Client: How does this starting minibinder sit on its target, the MULE transposase domain-containing protein from Macrosiphini?

Target: MPLMNAVQTVMPETKLMGCWFHFCQAVIRYSKRKLNSVYHLFQSSPIAARVLRMVLALPHLPADRGHPDCPQHDINDGFRAIINYVQQVPDIEQHLRTFLIGYVERYWLSQIVPKILSIFVCEYRTNNYLESFHSVLLTQMSKHPNI

Starting design: DDDDDANDYLDTLYFIFLFFTGGINASTQEVRKELEKLRKKKLSKKEAAKEFKKITRGYFKKNPGASAKTAEAFLRFMKILKELEDLFQ

Co-folded model of the target and the binder:
Amino acid sequence: MPLMNAVQTVMPETKLMGCWFHFCQAVIRYSKRKLNSVYHLFQSSPIAARVLRMVLALPHLPADRGHPDCPQHDINDGFRAIINYVQQVPDIEQHLRTFLIGYVERYWLSQIVPKILSIFVCEYRTNNYLESFHSVLLTQMSKHPNI
Amino acid sequence: DDDDDANDYLDTLYFIFLFFTGGINASTQEVRKELEKLRKKKLSKKEAAKEFKKITRGYFKKNPGASAKTAEAFLRFMKILKELEDLFQ
Repeated sequence: MPLMNAVQTVMPETKLMGCWFHFCQAVIRYSKRKLNSVYHLFQSSPIAARVLRMVLALPHLPADRGHPDCPQHDINDGFRAIINYVQQVPDIEQHLRTFLIGYVERYWLSQIVPKILSIFVCEYRTNNYLESFHSVLLTQMSKHPNI
Repeated sequence: DDDDDANDYLDTLYFIFLFFTGGINASTQEVRKELEKLRKKKLSKKEAAKEFKKITRGYFKKNPGASAKTAEAFLRFMKILKELEDLFQ
């Protein structure tokens, strides 16, 4: 199931969550099939699992910094924060390099690009699910100073 | 194959569950143990999602540290996935 419409804001909120599920599925399947040792770390290492959660959070960031009422951190800022975090943990960094650089950056950020990957909606629509989801996201992203 | 698809689906749901609940600890490892039992049952995607939802409801009942917002967000996400599966077959 492709993510081809994730950045188009005319889609219903339900379709955006479906696009996010398919992003998560693609990441997990790639890790299982192409990076099995990394996949094992996602299941056993709290630090590697945290890196995975930060990667899975990326589509919830805006594609660009822009509107003053929106988060000031875009997808590229989020990825940079993930890289900075991993550099502070050298044992994990060496095991996750191919996943982060060879897959996440090369495919999702350079080929797919943030404009397509992003499912961020900057606005005031009252949707209790999105508000609860955003709160959980901020908790995952802000447990360290740089996110 | 349905078995491979259902197991991939369960694995994805497990990591999304970890996303909402803050990661690996003793309580989420119990969820993983229950997940491994489900993988052996040769379930369809719909059956697997239904059974995994039951497991996660049990997790939220047993773990009072999880916020009500966390439980609400995850369970609403599971409902959205069911609605999407009904559309995509």

Consultant: Its first helix lays Phe15, Ile16, Phe19 and Phe20 along a largely hydrophobic target surface, while Asp8 and Asp11 pair with basic residues. Loop residue Ile24 lies beside target Gln43, and the fourth helix brings Phe77 against target Trp20 and Phe21. All structures and binding changes here are computed, not measured.

Client: Does predicted binding rise after I24K/L81Q?

Consultant: No, it stays flat. Lys24 gives up isoleucine's contacts with target Gln43, Ser44 and Ala49, while Gln81 still meets target Phe21. The starting design remains the running best.

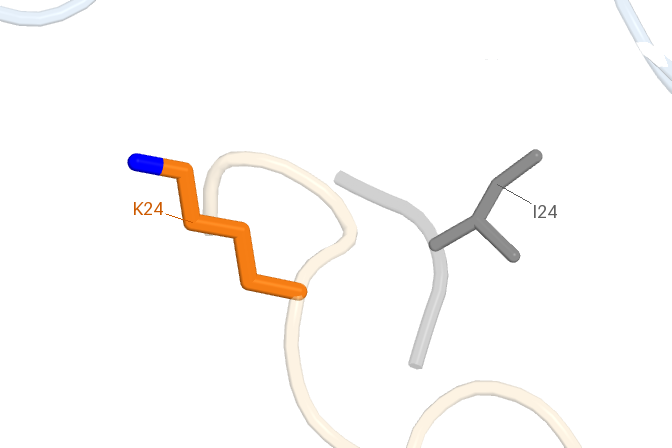
I24K, with no target residue near enough to draw; close-ups show old side chains gray, new ones orange and target residues blue. The close-ups each come from a single predicted structure, whose polar contacts are dashed; a bond that most other predictions lack is treated as absent in the text.

Client: Is F77V/L81I predicted to strengthen or weaken binding?

Consultant: To weaken it. Ile81 keeps target Phe21, but Val77 trades target Trp20 and Phe21 for Tyr129. A small branched side chain probably cannot fill the ring's space.

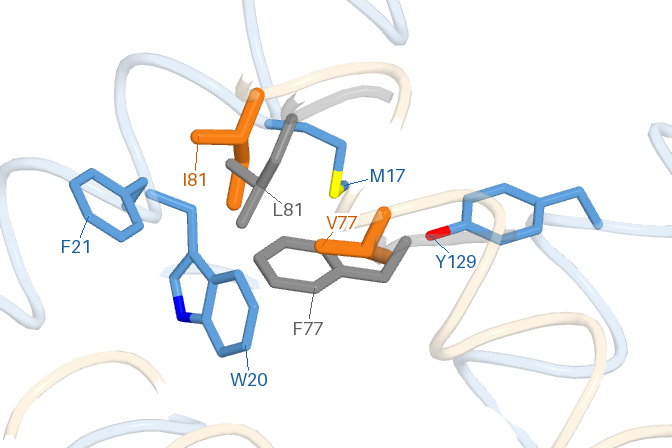
F77V/L81I beside target Met17, Trp20, Phe21 and Tyr129.

Client: Is F15W/R32G a stronger or weaker predicted binder than the running best?

Consultant: Neither; it is equivalent. Trp15 fills much the same site and hydrogen-bonds to target Tyr39, while Gly32 in the second helix loses arginine's hydrogen bonding to target Gln43. A gain could be masking a loss.

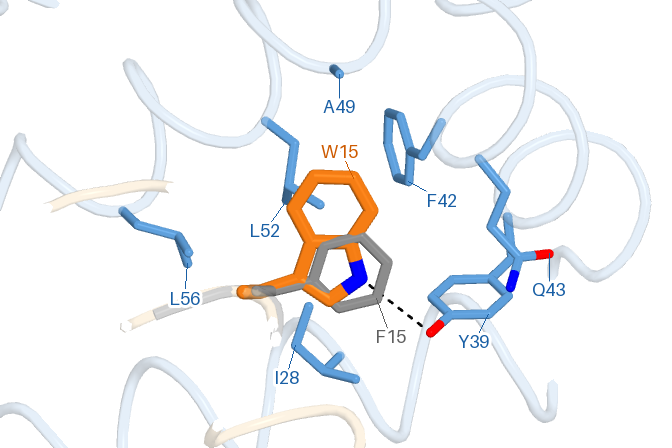
F15W among target Ile28, Tyr39, Phe42 and Leu52.

Client: Does F20M/I24L improve modelled binding?

Consultant: No, it declines. Leu24 keeps isoleucine's partners, but Met20 touches only target Phe133, losing Trp20. That missing aromatic contact is a plausible cause.

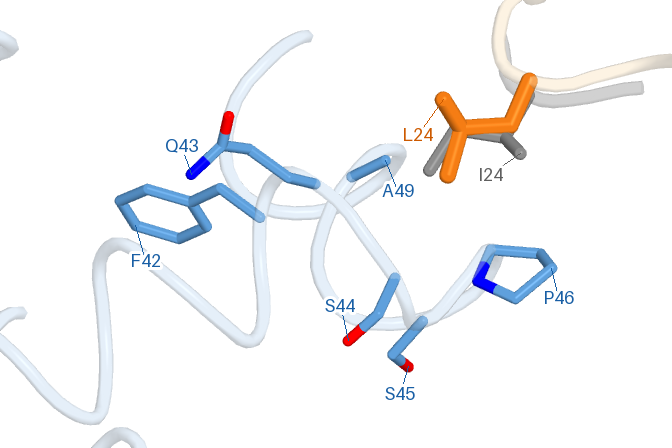
I24L beside target Gln43, Ser44 and Ala49.

Client: Does I24L/F88S retain, exceed or fall short of the running best's predicted binding?

Consultant: It exceeds it, and becomes the running best. Leu24 shifts toward target Ser44, Ser45 and Pro46. Position 88, in the fourth helix, has no lasting target contact before or after. Neither replacement is tested alone, so the credit cannot be assigned.

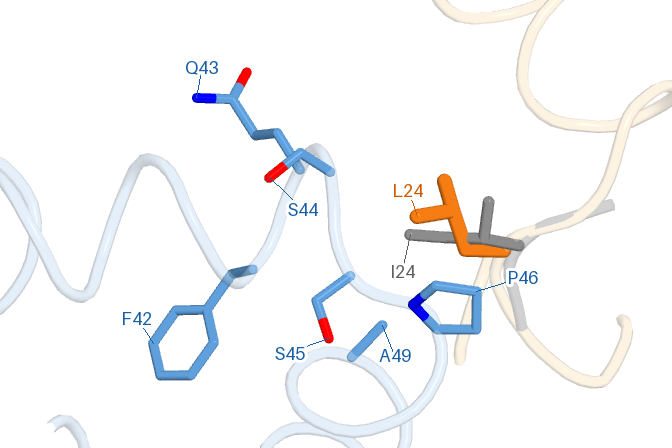
I24L beside target Ser44, Ser45 and Pro46.

Client: Would one expect D8Y/F15V/F19Q to bind less well?

Consultant: Yes, weaker binding is expected. Tyr8 still meets target Arg29, Lys32 and Arg33, but cannot form aspartate's salt bridges. Val15 loses target Tyr39, Phe42 and Gln43, and polar Gln19 loses Leu56 and Ala57. Both charge pairing and hydrophobic burial probably suffer.

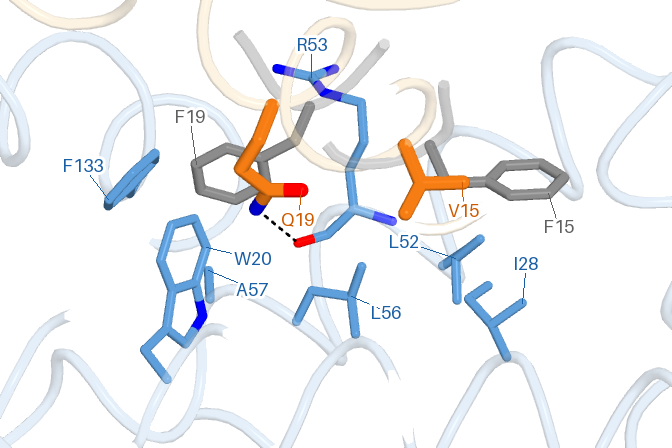
F15V/F19Q among target Trp20, Ile28, Leu52 and Arg53.

Client: Does computed binding rise after L18W/G23F/I80L?

Consultant: No, it falls sharply, and the binder sits differently. Binder residues 18 and 23, previously by target Arg53, now meet target Ala81. Leu80 keeps target Met17 but exchanges Glu13, Thr14 and Tyr129 for Trp20. The added bulk in the first helix and loop may not fit the original arrangement.

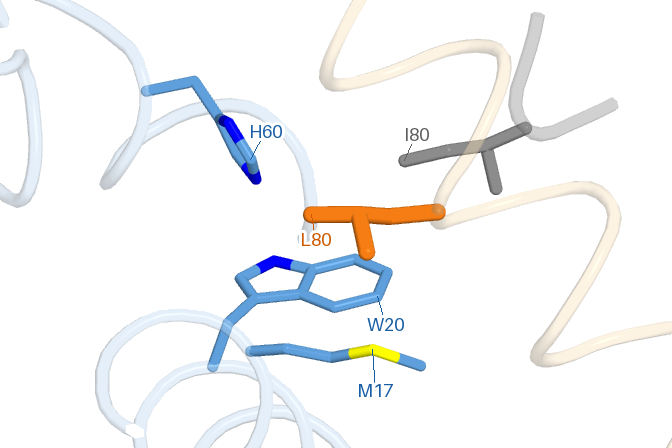
I80L near target Met17, Trp20 and His60, with the old binder laid onto the new pose.

Client: Is Q29K/K41R/L87A predicted to strengthen or weaken binding?

Consultant: To strengthen it, making this the running best. Positions 29 and 41, in the second helix, and 87, in the fourth, make no lasting target contact before or after. Elsewhere, Leu24 gains target Gln43, and binder Arg39 no longer sits near the like-charged target Lys32. Any benefit seems indirect; the contacts don't establish its cause.

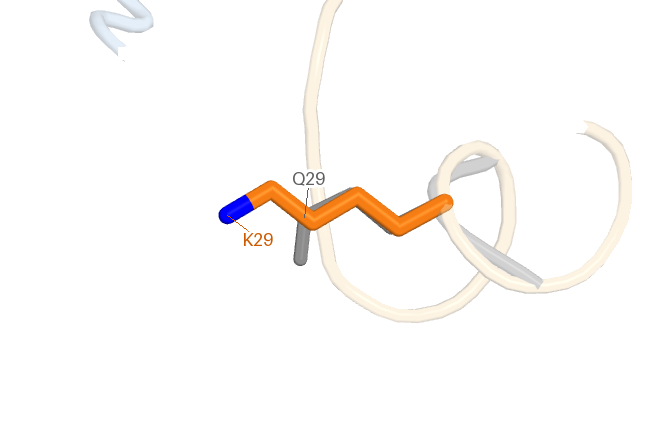
Q29K, with no target residue near enough to draw.

Client: Is I16T/F77L/I80V a stronger or weaker predicted binder?

Consultant: A weaker one. Thr16 keeps target Trp20, Phe21 and Cys24, but brings a hydroxyl into hydrophobic surroundings. Leu77 loses target Trp20, and Val80 loses Glu13 and Met17. All three side chains shrink, probably loosening the fit.

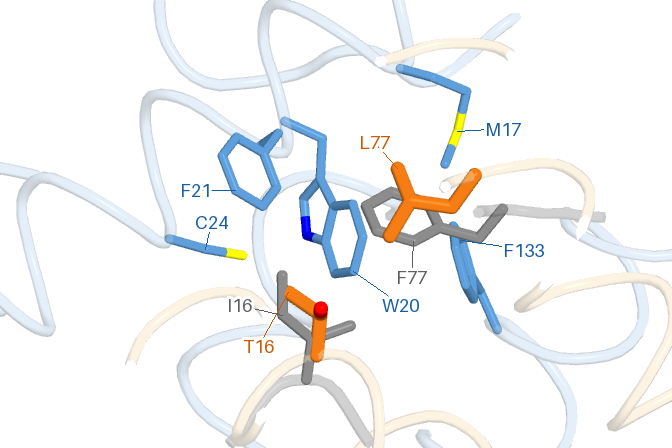
I16T/F77L beside target Met17, Trp20, Phe21 and Cys24.

Client: Does D5A/F77V/L81V improve modelled binding?

Consultant: No, it declines steeply. Ala5, in the first helix, drops only a glancing contact with target Arg29. Val77 keeps target Trp20 but loses Met17 and Phe21, while Val81 still reaches Phe21. Shrinking both neighbours probably leaves this patch poorly filled.

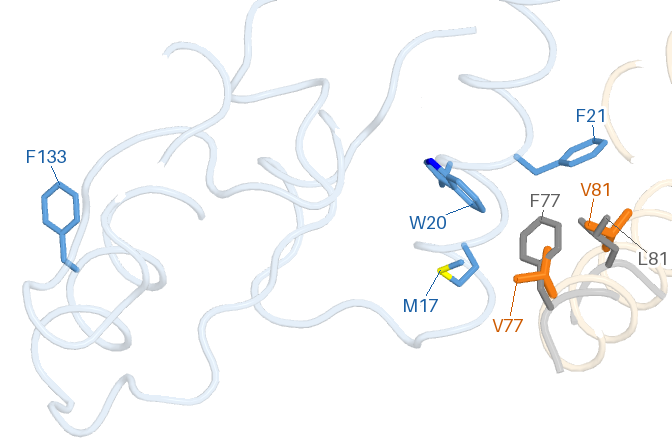
F77V/L81V beside target Met17, Trp20 and Phe21.

Client: Does F15L/L24I/K69A retain, exceed or fall short of the running best's predicted binding?

Consultant: It falls short. Like valine earlier, Leu15 loses target Tyr39, Phe42 and Gln43, suggesting that spanning this site takes a ring. Ile24 also loses target Ser44, Ser45 and Pro46. Ala69, in the fourth helix, merely grazes target Val136, which lysine does not engage.

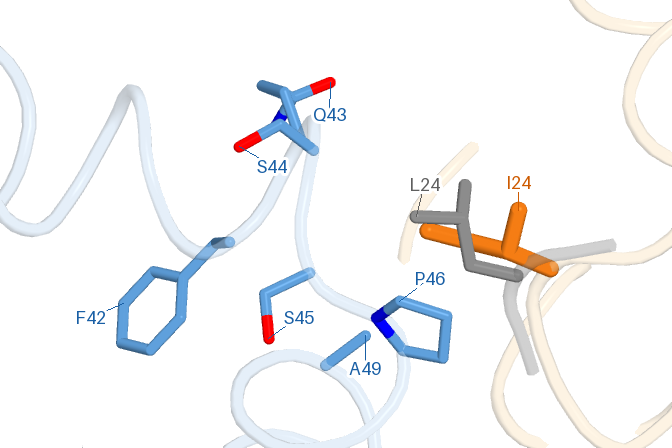
L24I beside target Gln43, Ser44, Ser45, Pro46 and Ala49.

Client: Would one expect L24I/R32A/F77M to bind less well?

Consultant: Yes, weaker binding is expected. Ile24 loses target Ser45 and Pro46, Ala32 cannot hydrogen-bond to target Gln43, and Met77 loses target Phe21. Methionine is hydrophobic but lacks a flat aromatic face, which may matter here, though any of these losses could contribute.

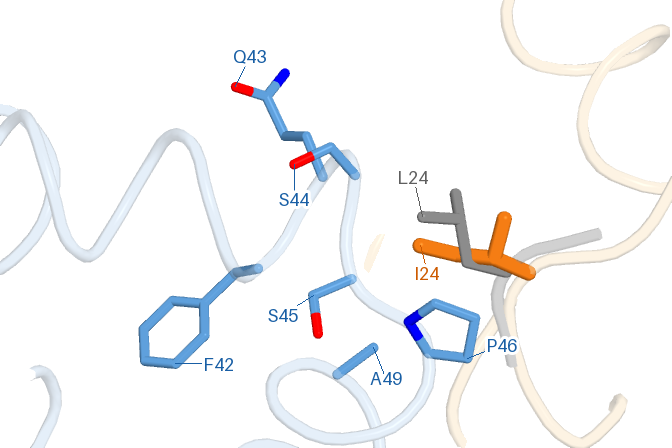
L24I near target Gln43, Ser44 and Ala49.

Client: Does predicted binding rise after F19W/F20L?

Consultant: No, it drops a long way. Trp19 keeps target Arg53 and Ala57 and gains Phe133, but loses Trp20 and Leu56. Leu20 loses target Trp20 too, as methionine does. The paired phenylalanines appear to fit that tryptophan in a way these replacements cannot.

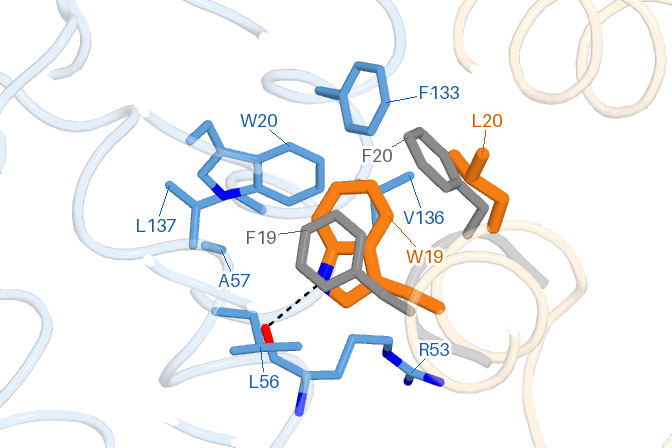
F19W/F20L among target Trp20, Arg53, Leu56 and Phe133.

Client: Is D8P/G22S/L24F predicted to strengthen or weaken binding?

Consultant: To weaken it. Pro8 forfeits the salt bridges to target Arg29, Lys32 and Arg33, and Phe24 loses target Ser44 and Ser45. In the loop, Ser22 only brushes target Arg53, as glycine does. Binder Arg39 gains hydrogen bonds to target Tyr39 and Gln43, apparently too little to compensate.

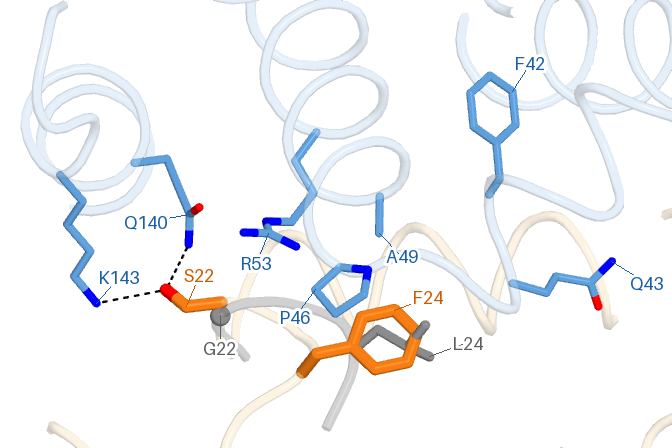
G22S/L24F near target Gln43, Pro46, Ala49 and Arg53.

Client: Is A73R/R76K a stronger or weaker predicted binder?

Consultant: Neither; it is equivalent, so the running best stands. In the fourth helix, Lys76 preserves arginine's salt bridge to target Glu13, and Arg73 adds contact with target Ser132. Binder Arg39 again approaches target Lys32, suggesting that this proximity alone matters little.

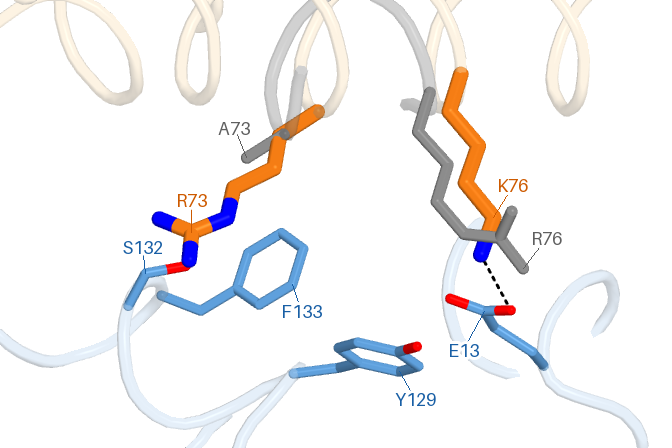
A73R/R76K near target Glu13, Tyr129, Ser132 and Phe133.

Client: Does L24F/F77R improve modelled binding?

Consultant: No, it declines severely, and the binder changes position. Phe24 keeps most of leucine's partners, but Arg77 loses target Met17, Trp20 and Phe21 entirely. A charge is probably hard to accommodate on that hydrophobic patch.

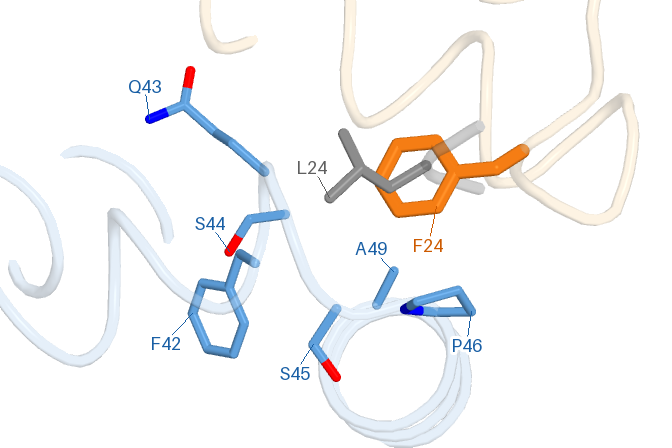
L24F beside target Gln43, Ser45, Pro46 and Ala49.

Client: Which design is best overall?

Consultant: The one carrying I24L/Q29K/K41R/L87A/F88S. It has a confidently modelled interface and is predicted to bind far better than the start.

Final design: DDDDDANDYLDTLYFIFLFFTGGLNASTKEVRKELEKLRKRKLSKKEAAKEFKKITRGYFKKNPGASAKTAEAFLRFMKILKELEDASQ

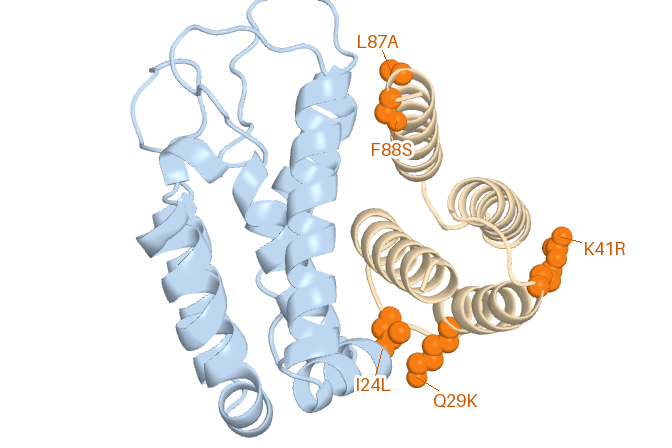
The final complex, with the target pale blue, the binder pale orange and side chains that differ from the start as orange spheres.

Client: What does this target want from a binder?

Consultant: The predictions favor an aromatic core: binder Phe19 and Phe20 against target Trp20, Phe77 across target Met17, Trp20 and Phe21, and phenylalanine or possibly tryptophan at 15, beside target Tyr39 and Phe42. Around it, they favor hydrophobic Ile16 and Ile80, Leu24 along target Gln43 to Pro46, acidic Asp8 and Asp11 facing the target's basic patch, and arginine or lysine at 76 facing target Glu13. Binder position 81 appears more forgiving, accepting glutamine.

Because replacements come in groups, these preferences are inferences. The predictions argue against replacing the core rings with smaller or polar side chains, putting a charge at 77, removing the acid at 8, or adding bulk at 18 and 23 together.